Student: A phenylalanine on a helix marks the site on this Oscillibacter NTPase, with a leucine and several arginines around it.

The target sequence is: MHTLVIGSNETNRAGFIDRLLTGCGPRLRLYGYRSVKETADETGNAPIYLYPASGGHRQTQDNLLGWCKNQHSTANLEAFDRNAFLIELARPDGLLVMDEIGPMESRAPRFRAAVLAAMERTTPILASVRDIEISFLETVRTHPNARCFYLTCKNGEELFPQVLAHLRAQLDGVG

The starting 76-residue minibinder is: MIYLTDEELKEAIEAMKPLDAEMEKIHDKLQELLDKNGASEEYMKEYQKYAREHFKVAKKYDAIKKIYNQAVANKQ

Predicted complex (target, then binder):
């Protein structure tokens, strides 16, 4: 079953994902992506970039997903769709990381189709999913292949060993 | 319920190996193109062709893997 870490935008799901990946060891192949809001510029606009989970942190026009200012985000939905290959090409010899699946991702048609198709696959998933009531996000959280873990601002230390144990069990079956 | 003998489990593993290798080949080729050209609109049709080819192989792999996983779970 795929590993979904569910939480609000106030939880540090990215940091929780980092800890889990460290716990899986350095030799694990990673597929997929991580979205990062970078430091705001002098006007207060923070660019959001999509990086391959395998590494590499080039900032280009092709992986600029949008901007955030005063907690308001604008999204380039075409940039999401152009980067759907990071999900589509995930191989069964590793882990598909999707950090995050949230409101912007729910609006990008090829990107969200790639997410749903990946949920049907046998390749193990580690995903960060927003807890917002959006139809697409509910479909992801209630998927038959999903095991959901609900992260709060207070429960990370109690939750971490449970999630890591589940995740490692999913990776142990890769043959 | 799906039950496989130890020999049948081994056969499933061997059948998955060439499919996994084929997926690796397709992935590495597309990753090379993405590294060189980015996720640019100009190359999207070529990328989609590789993605479709990968998906065809992945479906065959998943069919075997699902049976394998069920059989391993049932040996408990």
């Amino acid at each position: 079953m795929h590993t979904l870490v569910i939480g609000s935008n106030e939880t540090n799901r990215a940091g929780f994902i980092d800890r889990l990946l460290t716990g899986c060891g350095p030799r694990l192949r990673l597929y997929g992506y991580r979205s990062v809001k970078e430091t705001a510029d002098e006007t207060g606009n923070a660019p959001i970039y999509l990086y391959p989970a395998s590494g590499g942190h080039r900032q280009t026009q092709d992986n600029l997903l949008g901007w955030c200012k005063n907690q308001h985000s604008t999204a380039n939905l075409e940039a999401f769709d152009r980067n759907a290959f990071l999900i589509e090409l995930a191989r069964p010899d590793g882990l598909l990381v999707m950090d995050e699946i949230g409101p912007m991702e729910s609006r990008a048609p090829r990107f969200r189709a790639a997410v749903l198709a990946a949920m049907e696959r046998t390749t193990p998933i580690l995903a960060s999913v927003r807890d917002i009531e959006i139809s697409f996000l509910e479909t992801v959280r209630t998927h038959p292949n999903a095991r959901c873990f609900y992260l709060t601002c207070k429960n990370g230390e109690e939750l971490f060993p449970q999630v890591l144990a589940h995740l490692r069990a999913q990776l142990d079956g890769v043959g | 319920m799906i039950y496989l003998t130890d020999e049948e489990l081994k056969e499933a593993i061997e059948a998955m190996k060439p499919l996994d290798a084929e997926m690796e080949k397709i992935h590495d080729k597309l990753q090379e193109l993405l590294d060189k050209n980015g996720a640019s609109e100009e190359y999207m049709k070529e990328y989609q062709k590789y993605a479709r080819e990968h998906f065809k192989v992945a479906k065959k792999y998943d069919a075997i893997k699902k049976i394998y996983n069920q059989a391993v779970a049932n040996k408990q």

How do they meet?

Tutor: All structures and binding outcomes here are computed, with nothing measured experimentally. The binder's first two helices lie against the target's helical F85 and L89 and loop residues R91 and P92. The second also reaches target R121 and T122.

Student: What do the binder replacements M23->V, D35->Q and D62->T do?

Tutor: Predicted binding is far weaker than for the start, our incumbent. Binder M23 originally touches target P92, D35 grazes target R58, and binder D62 forms a salt bridge with target R121. Losing that charge may matter, but the variant has no reliable placement to inspect.

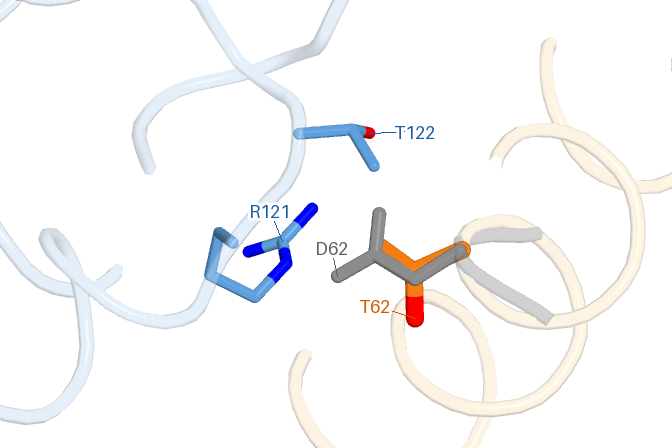
Binder D62->T overlaid on the incumbent's pose, with the old side chain gray, the new one orange, and target R121 and T122 blue. Throughout, dashed lines are the polar contacts of just the one model drawn; the discussion ignores those that don't recur across predictions.

Student: And M23->I, H27->N and Y61->Q?

Tutor: This variant scores far below the incumbent. H27, on the first helix, lies against target Y31, L89 and R91, while M23 and Y61 meet target P92. Removing two rings plausibly shrinks that contact surface, though the new arrangement is uncertain.

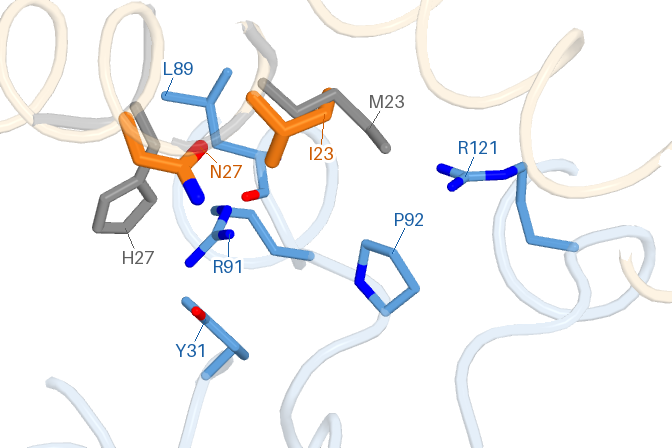
Binder H27->N and M23->I overlaid on the incumbent's pose, near target Y31, L89, R91 and P92.

Student: What about D20->E, Q48->R and K66->N?

Tutor: The modelled interaction gets much weaker, with no dependable pose. Glutamate may be too long for D20's salt bridge to target R91. Q48 touches target F85 and R110, and the latter could repel an arginine. Neither explanation is tested alone.

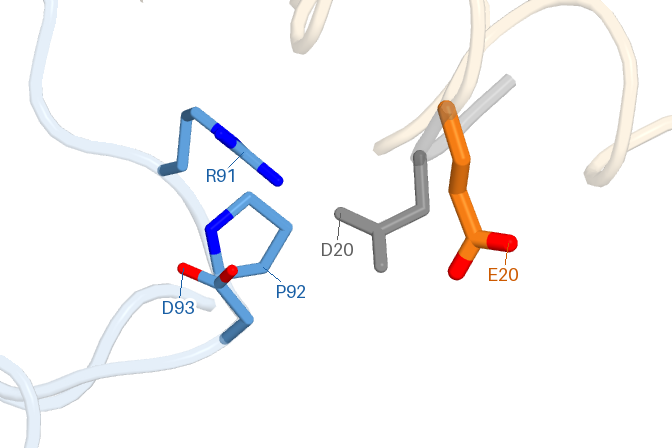
Binder D20->E beside target R91, P92 and D93.

Student: How do E41->I, D62->G and K66->Y fare?

Tutor: They make a far poorer predicted binder, which cannot be placed reliably. Binder D62 and K66 both contact target T122 in the incumbent. Glycine removes the hydrogen-bonding carboxylate and may also loosen the second helix.

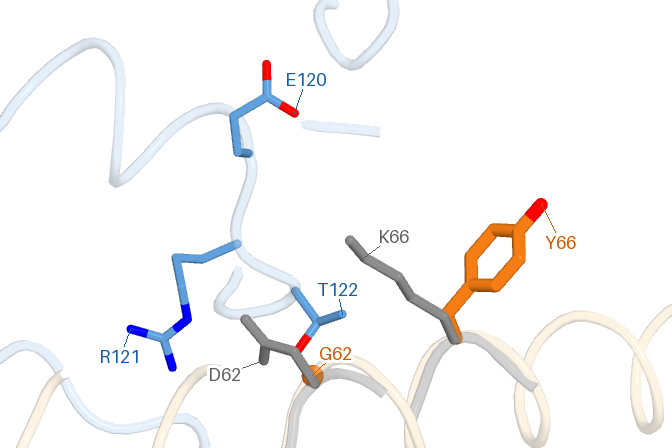
Binder D62->G and K66->Y overlaid on the incumbent's pose, near target E120, R121 and T122.

Student: And D35->S, Y47->L and Y61->F?

Tutor: Predicted binding is again much weaker, and the pose unresolved. On the second helix, Y47 rests against target F85, and Y61 against target P92. The first loses its ring and the second its hydroxyl, and either loss could contribute.

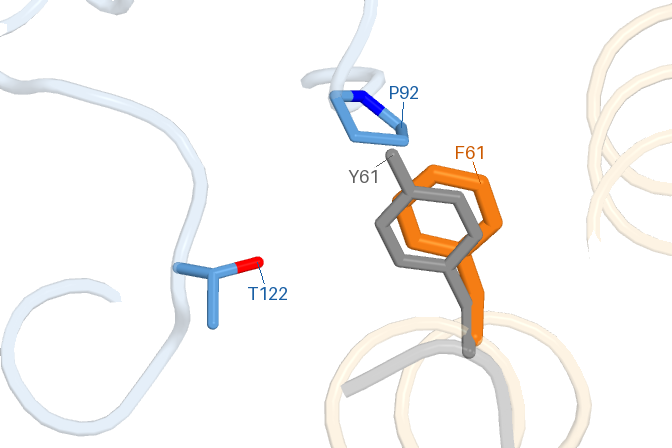
Binder Y61->F beside target P92 and T122.

Student: What happens with A39->L, Y43->F and H54->F?

Tutor: The modelled interaction gets stronger, making this the incumbent. In the binder's connecting loop, L39 trades alanine's backbone hydrogen bond to target R82 for contact with the target's D62 and F85. On the second helix, F43 reaches target F85, where tyrosine has no steady partner, and F54 keeps target L89 while adding R91.

Elsewhere, binder Y47 gains target L89 and a hydrogen bond to target E88, which binder F55 now touches, while M44 slips from target R82. Fuller nonpolar cover of this helix probably helps, but no single replacement can take the credit.

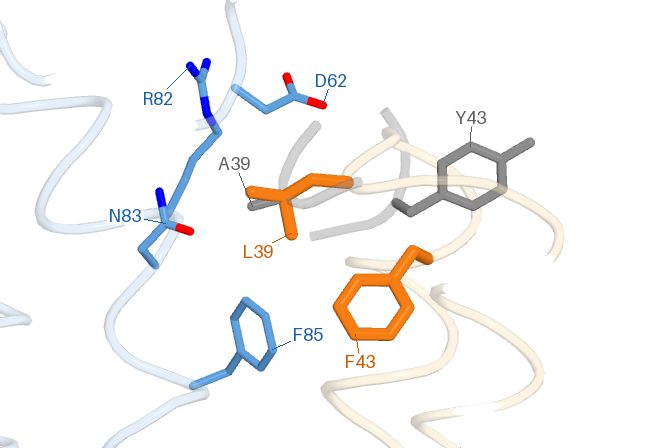
Binder A39->L and Y43->F beside target D62, R82, N83 and F85.

Student: From there, what of D20->Y, Y47->W and K65->N?

Tutor: That scores far below the incumbent, without a trustworthy pose. Tyrosine cannot supply D20's charge to target R91, and tryptophan may fit badly where Y47 meets target F85, E88 and L89.

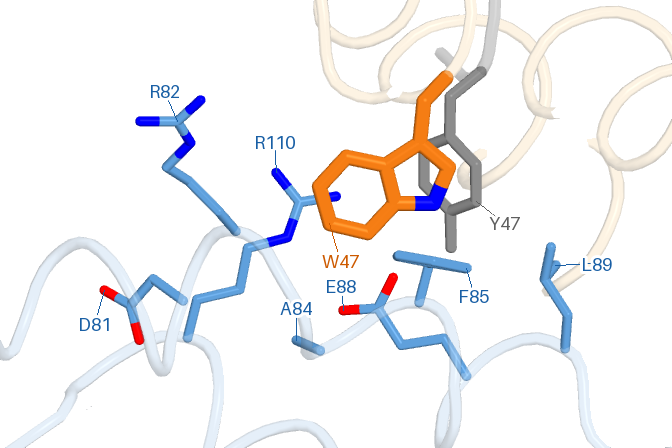
Binder Y47->W near target F85, E88, L89 and R110.

Student: And E24->V, M44->G and K65->S?

Tutor: It is a much poorer predicted binder. The long E24 and K65 reach target R91 and T122 respectively. Shorter side chains may fall short, and glycine may destabilize the second helix, but the new contacts are unknown.

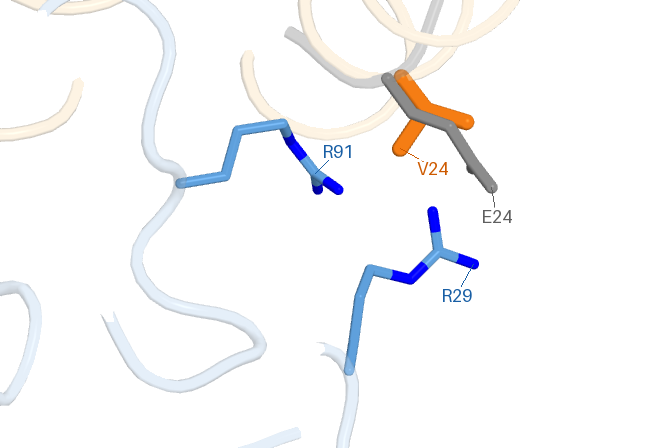
Binder E24->V beside target R29 and R91.

Student: What do M44->F, F55->K and N74->S change?

Tutor: Predicted binding stays about the same, so the incumbent remains. F44 settles against target R82, which methionine only brushes, while K55 loses phenylalanine's contacts with target E88 and R121. Binder position 74 has no steady contact either way. Gain and loss may cancel, or both may be small.

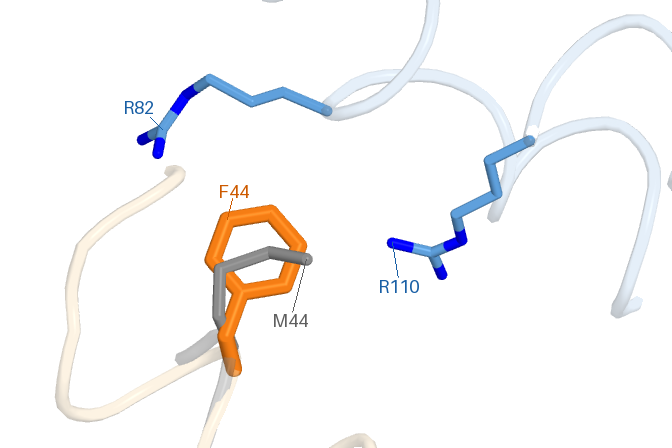
Binder M44->F beside target R82 and R110.

Student: How about D20->F, L39->A and Y61->W?

Tutor: The variant scores below the incumbent. F20 exchanges the salt bridge to target R91 for contact with target P92 and D93. A39 makes a backbone hydrogen bond to target D62 but loses target F85, while W61 still meets target P92. Binder H27 also leaves target Y31. The new contacts apparently fail to repay the losses.

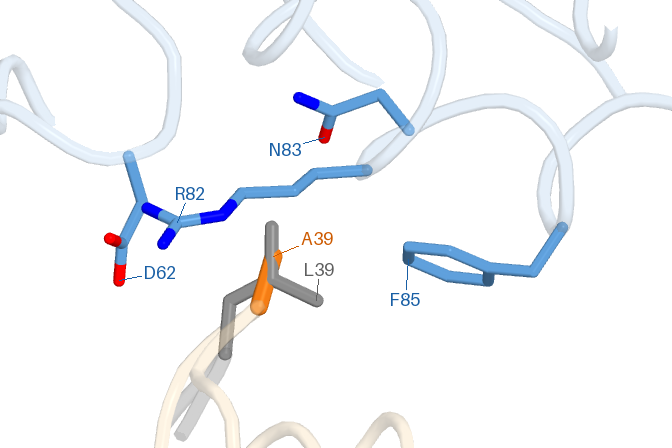
Binder L39->A beside target D62, R82, N83 and F85.

Student: And E24->D, M44->R and D62->N?

Tutor: The modelled interaction gets far weaker, leaving the placement unclear. M44 lies near target R82 and R110, which could repel another arginine. At binder position 62, asparagine might still hydrogen-bond to target T122, but offers no negative charge to target R121.

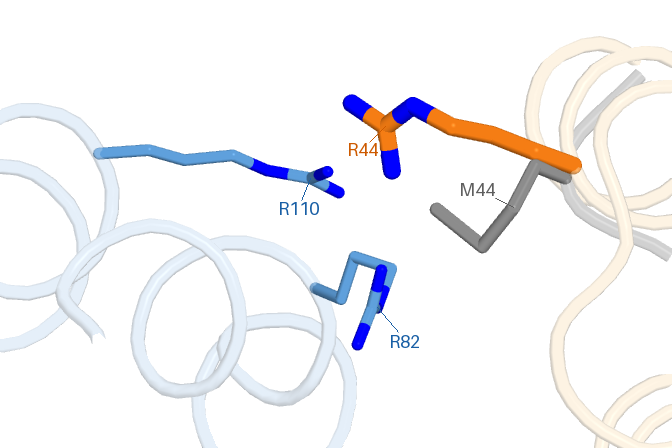
Binder M44->R overlaid on the incumbent's pose, near target R82 and R110.

Student: What about K29->H, N37->G and K66->R?

Tutor: Predicted binding is stronger, and all three enter the incumbent. Positions 29 and 37, on the binder's first helix, make no steady target contact before or after. R66 keeps lysine's hydrogen bond to the backbone of target E120 and loses target T122. The contacts do not explain this gain.

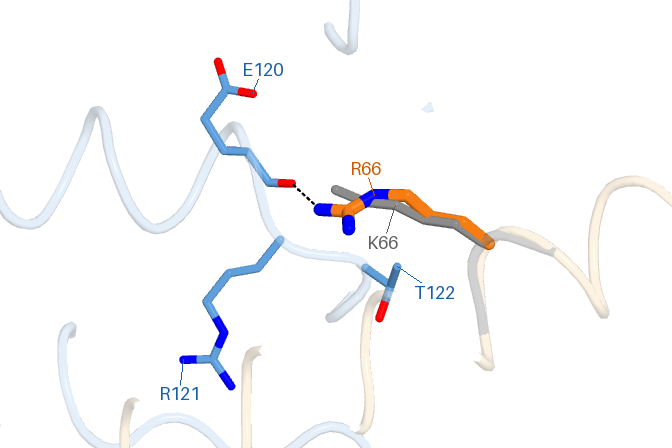
Binder K66->R beside target E120, R121 and T122.

Student: How do L30->P, F55->W and R66->A fare?

Tutor: They score far below the incumbent. P30 only skims leucine's partner, target L89, and proline probably distorts the first helix. W55 loses target E88, and A66 loses the bond to target E120. Binder Y47 gains hydrogen bonds to target R110 and the F85 backbone, evidently without compensating.

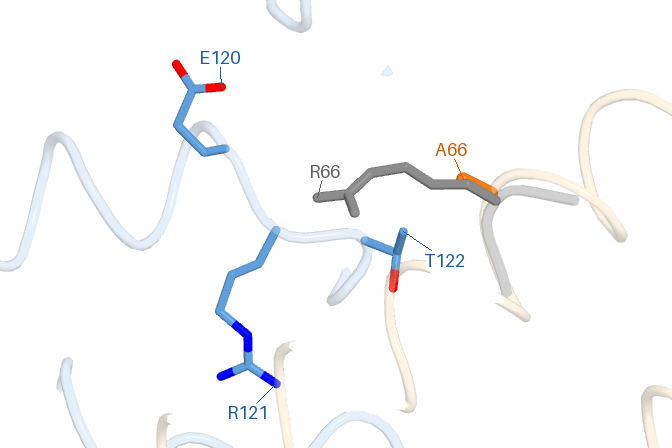
Binder R66->A beside target E120, R121 and T122.

Student: And D20->M, F54->H and Y61->F?

Tutor: The result is a far poorer predicted binder. M20 touches target P92 and D93 instead of pairing with R91. H54 keeps target L89 but also loses R91, while F61 retains target P92. A looser hold on target R91 is a plausible cause, although binder M23 now touches it.

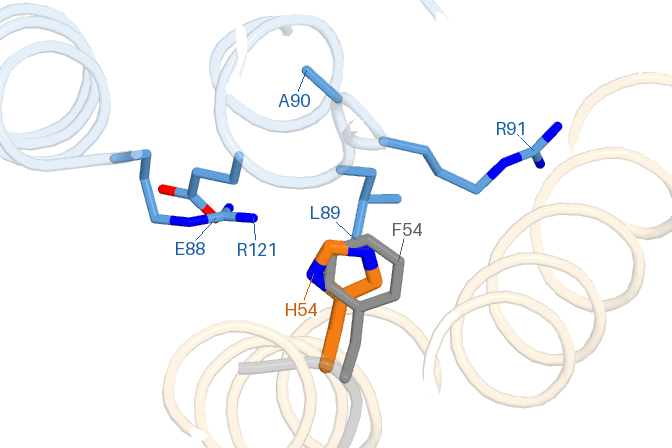
Binder F54->H near target E88, L89 and R91.

Student: What happens with E24->F, Y47->N and D62->L?

Tutor: Predicted binding is much weaker, with no credible pose. Asparagine lacks the ring that Y47 lays against target F85 and L89, and leucine cannot reproduce binder D62's side-chain bonds to target R121 and T122. Both losses could contribute.

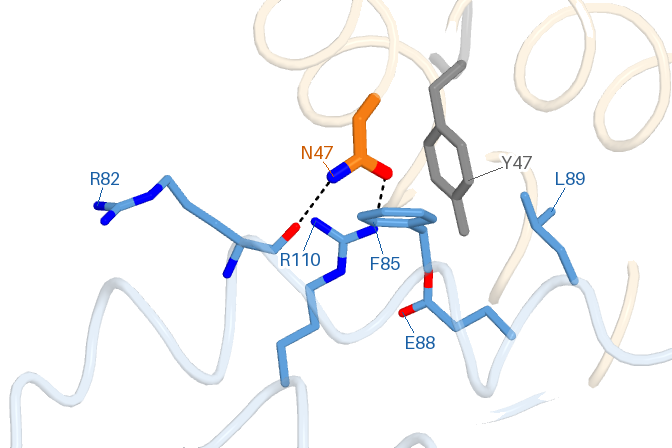
Binder Y47->N near target F85, E88, L89 and R110.

Student: Which design is best overall?

Tutor: The one carrying K29->H, N37->G, A39->L, Y43->F, H54->F and K66->R, whose predicted binding is far stronger than the start's.

Its sequence is: MIYLTDEELKEAIEAMKPLDAEMEKIHDHLQELLDKGGLSEEFMKEYQKYAREFFKVAKKYDAIKRIYNQAVANKQ

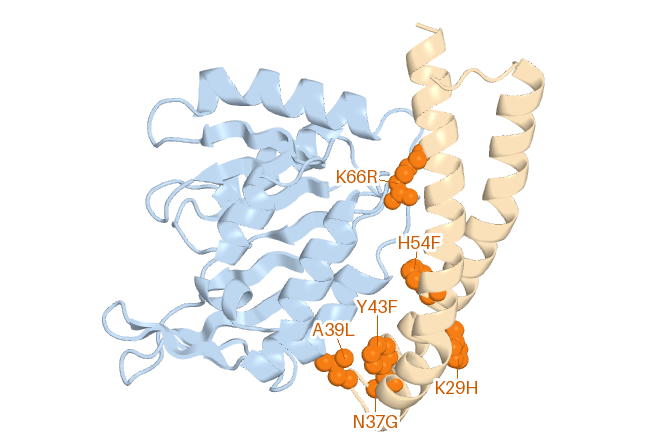
The final complex, with the target pale blue, the binder pale orange, and side chains that differ from the start as orange spheres.

Student: So what does this target want from a binder?

Tutor: The predictions favor nonpolar cover over target F85 and L89, from binder leucines at 30, 34 and 39, phenylalanines at 43 and 54, and Y47, which also hydrogen-bonds to target E88. Binder M23 and Y61 cover target P92, while E24 and H27 lie against target R91.

Around that patch, they favor aspartates at binder positions 20 and 62, facing target R91 and R121 respectively, and a long hydrogen-bond donor at 66 for the backbone of target E120.

Because the replacements come in groups, each preference is an inference. The predictions argue against removing those aspartates or Y47, adding positive charge near target R82 and R110, and putting proline or glycine at helical positions facing the target.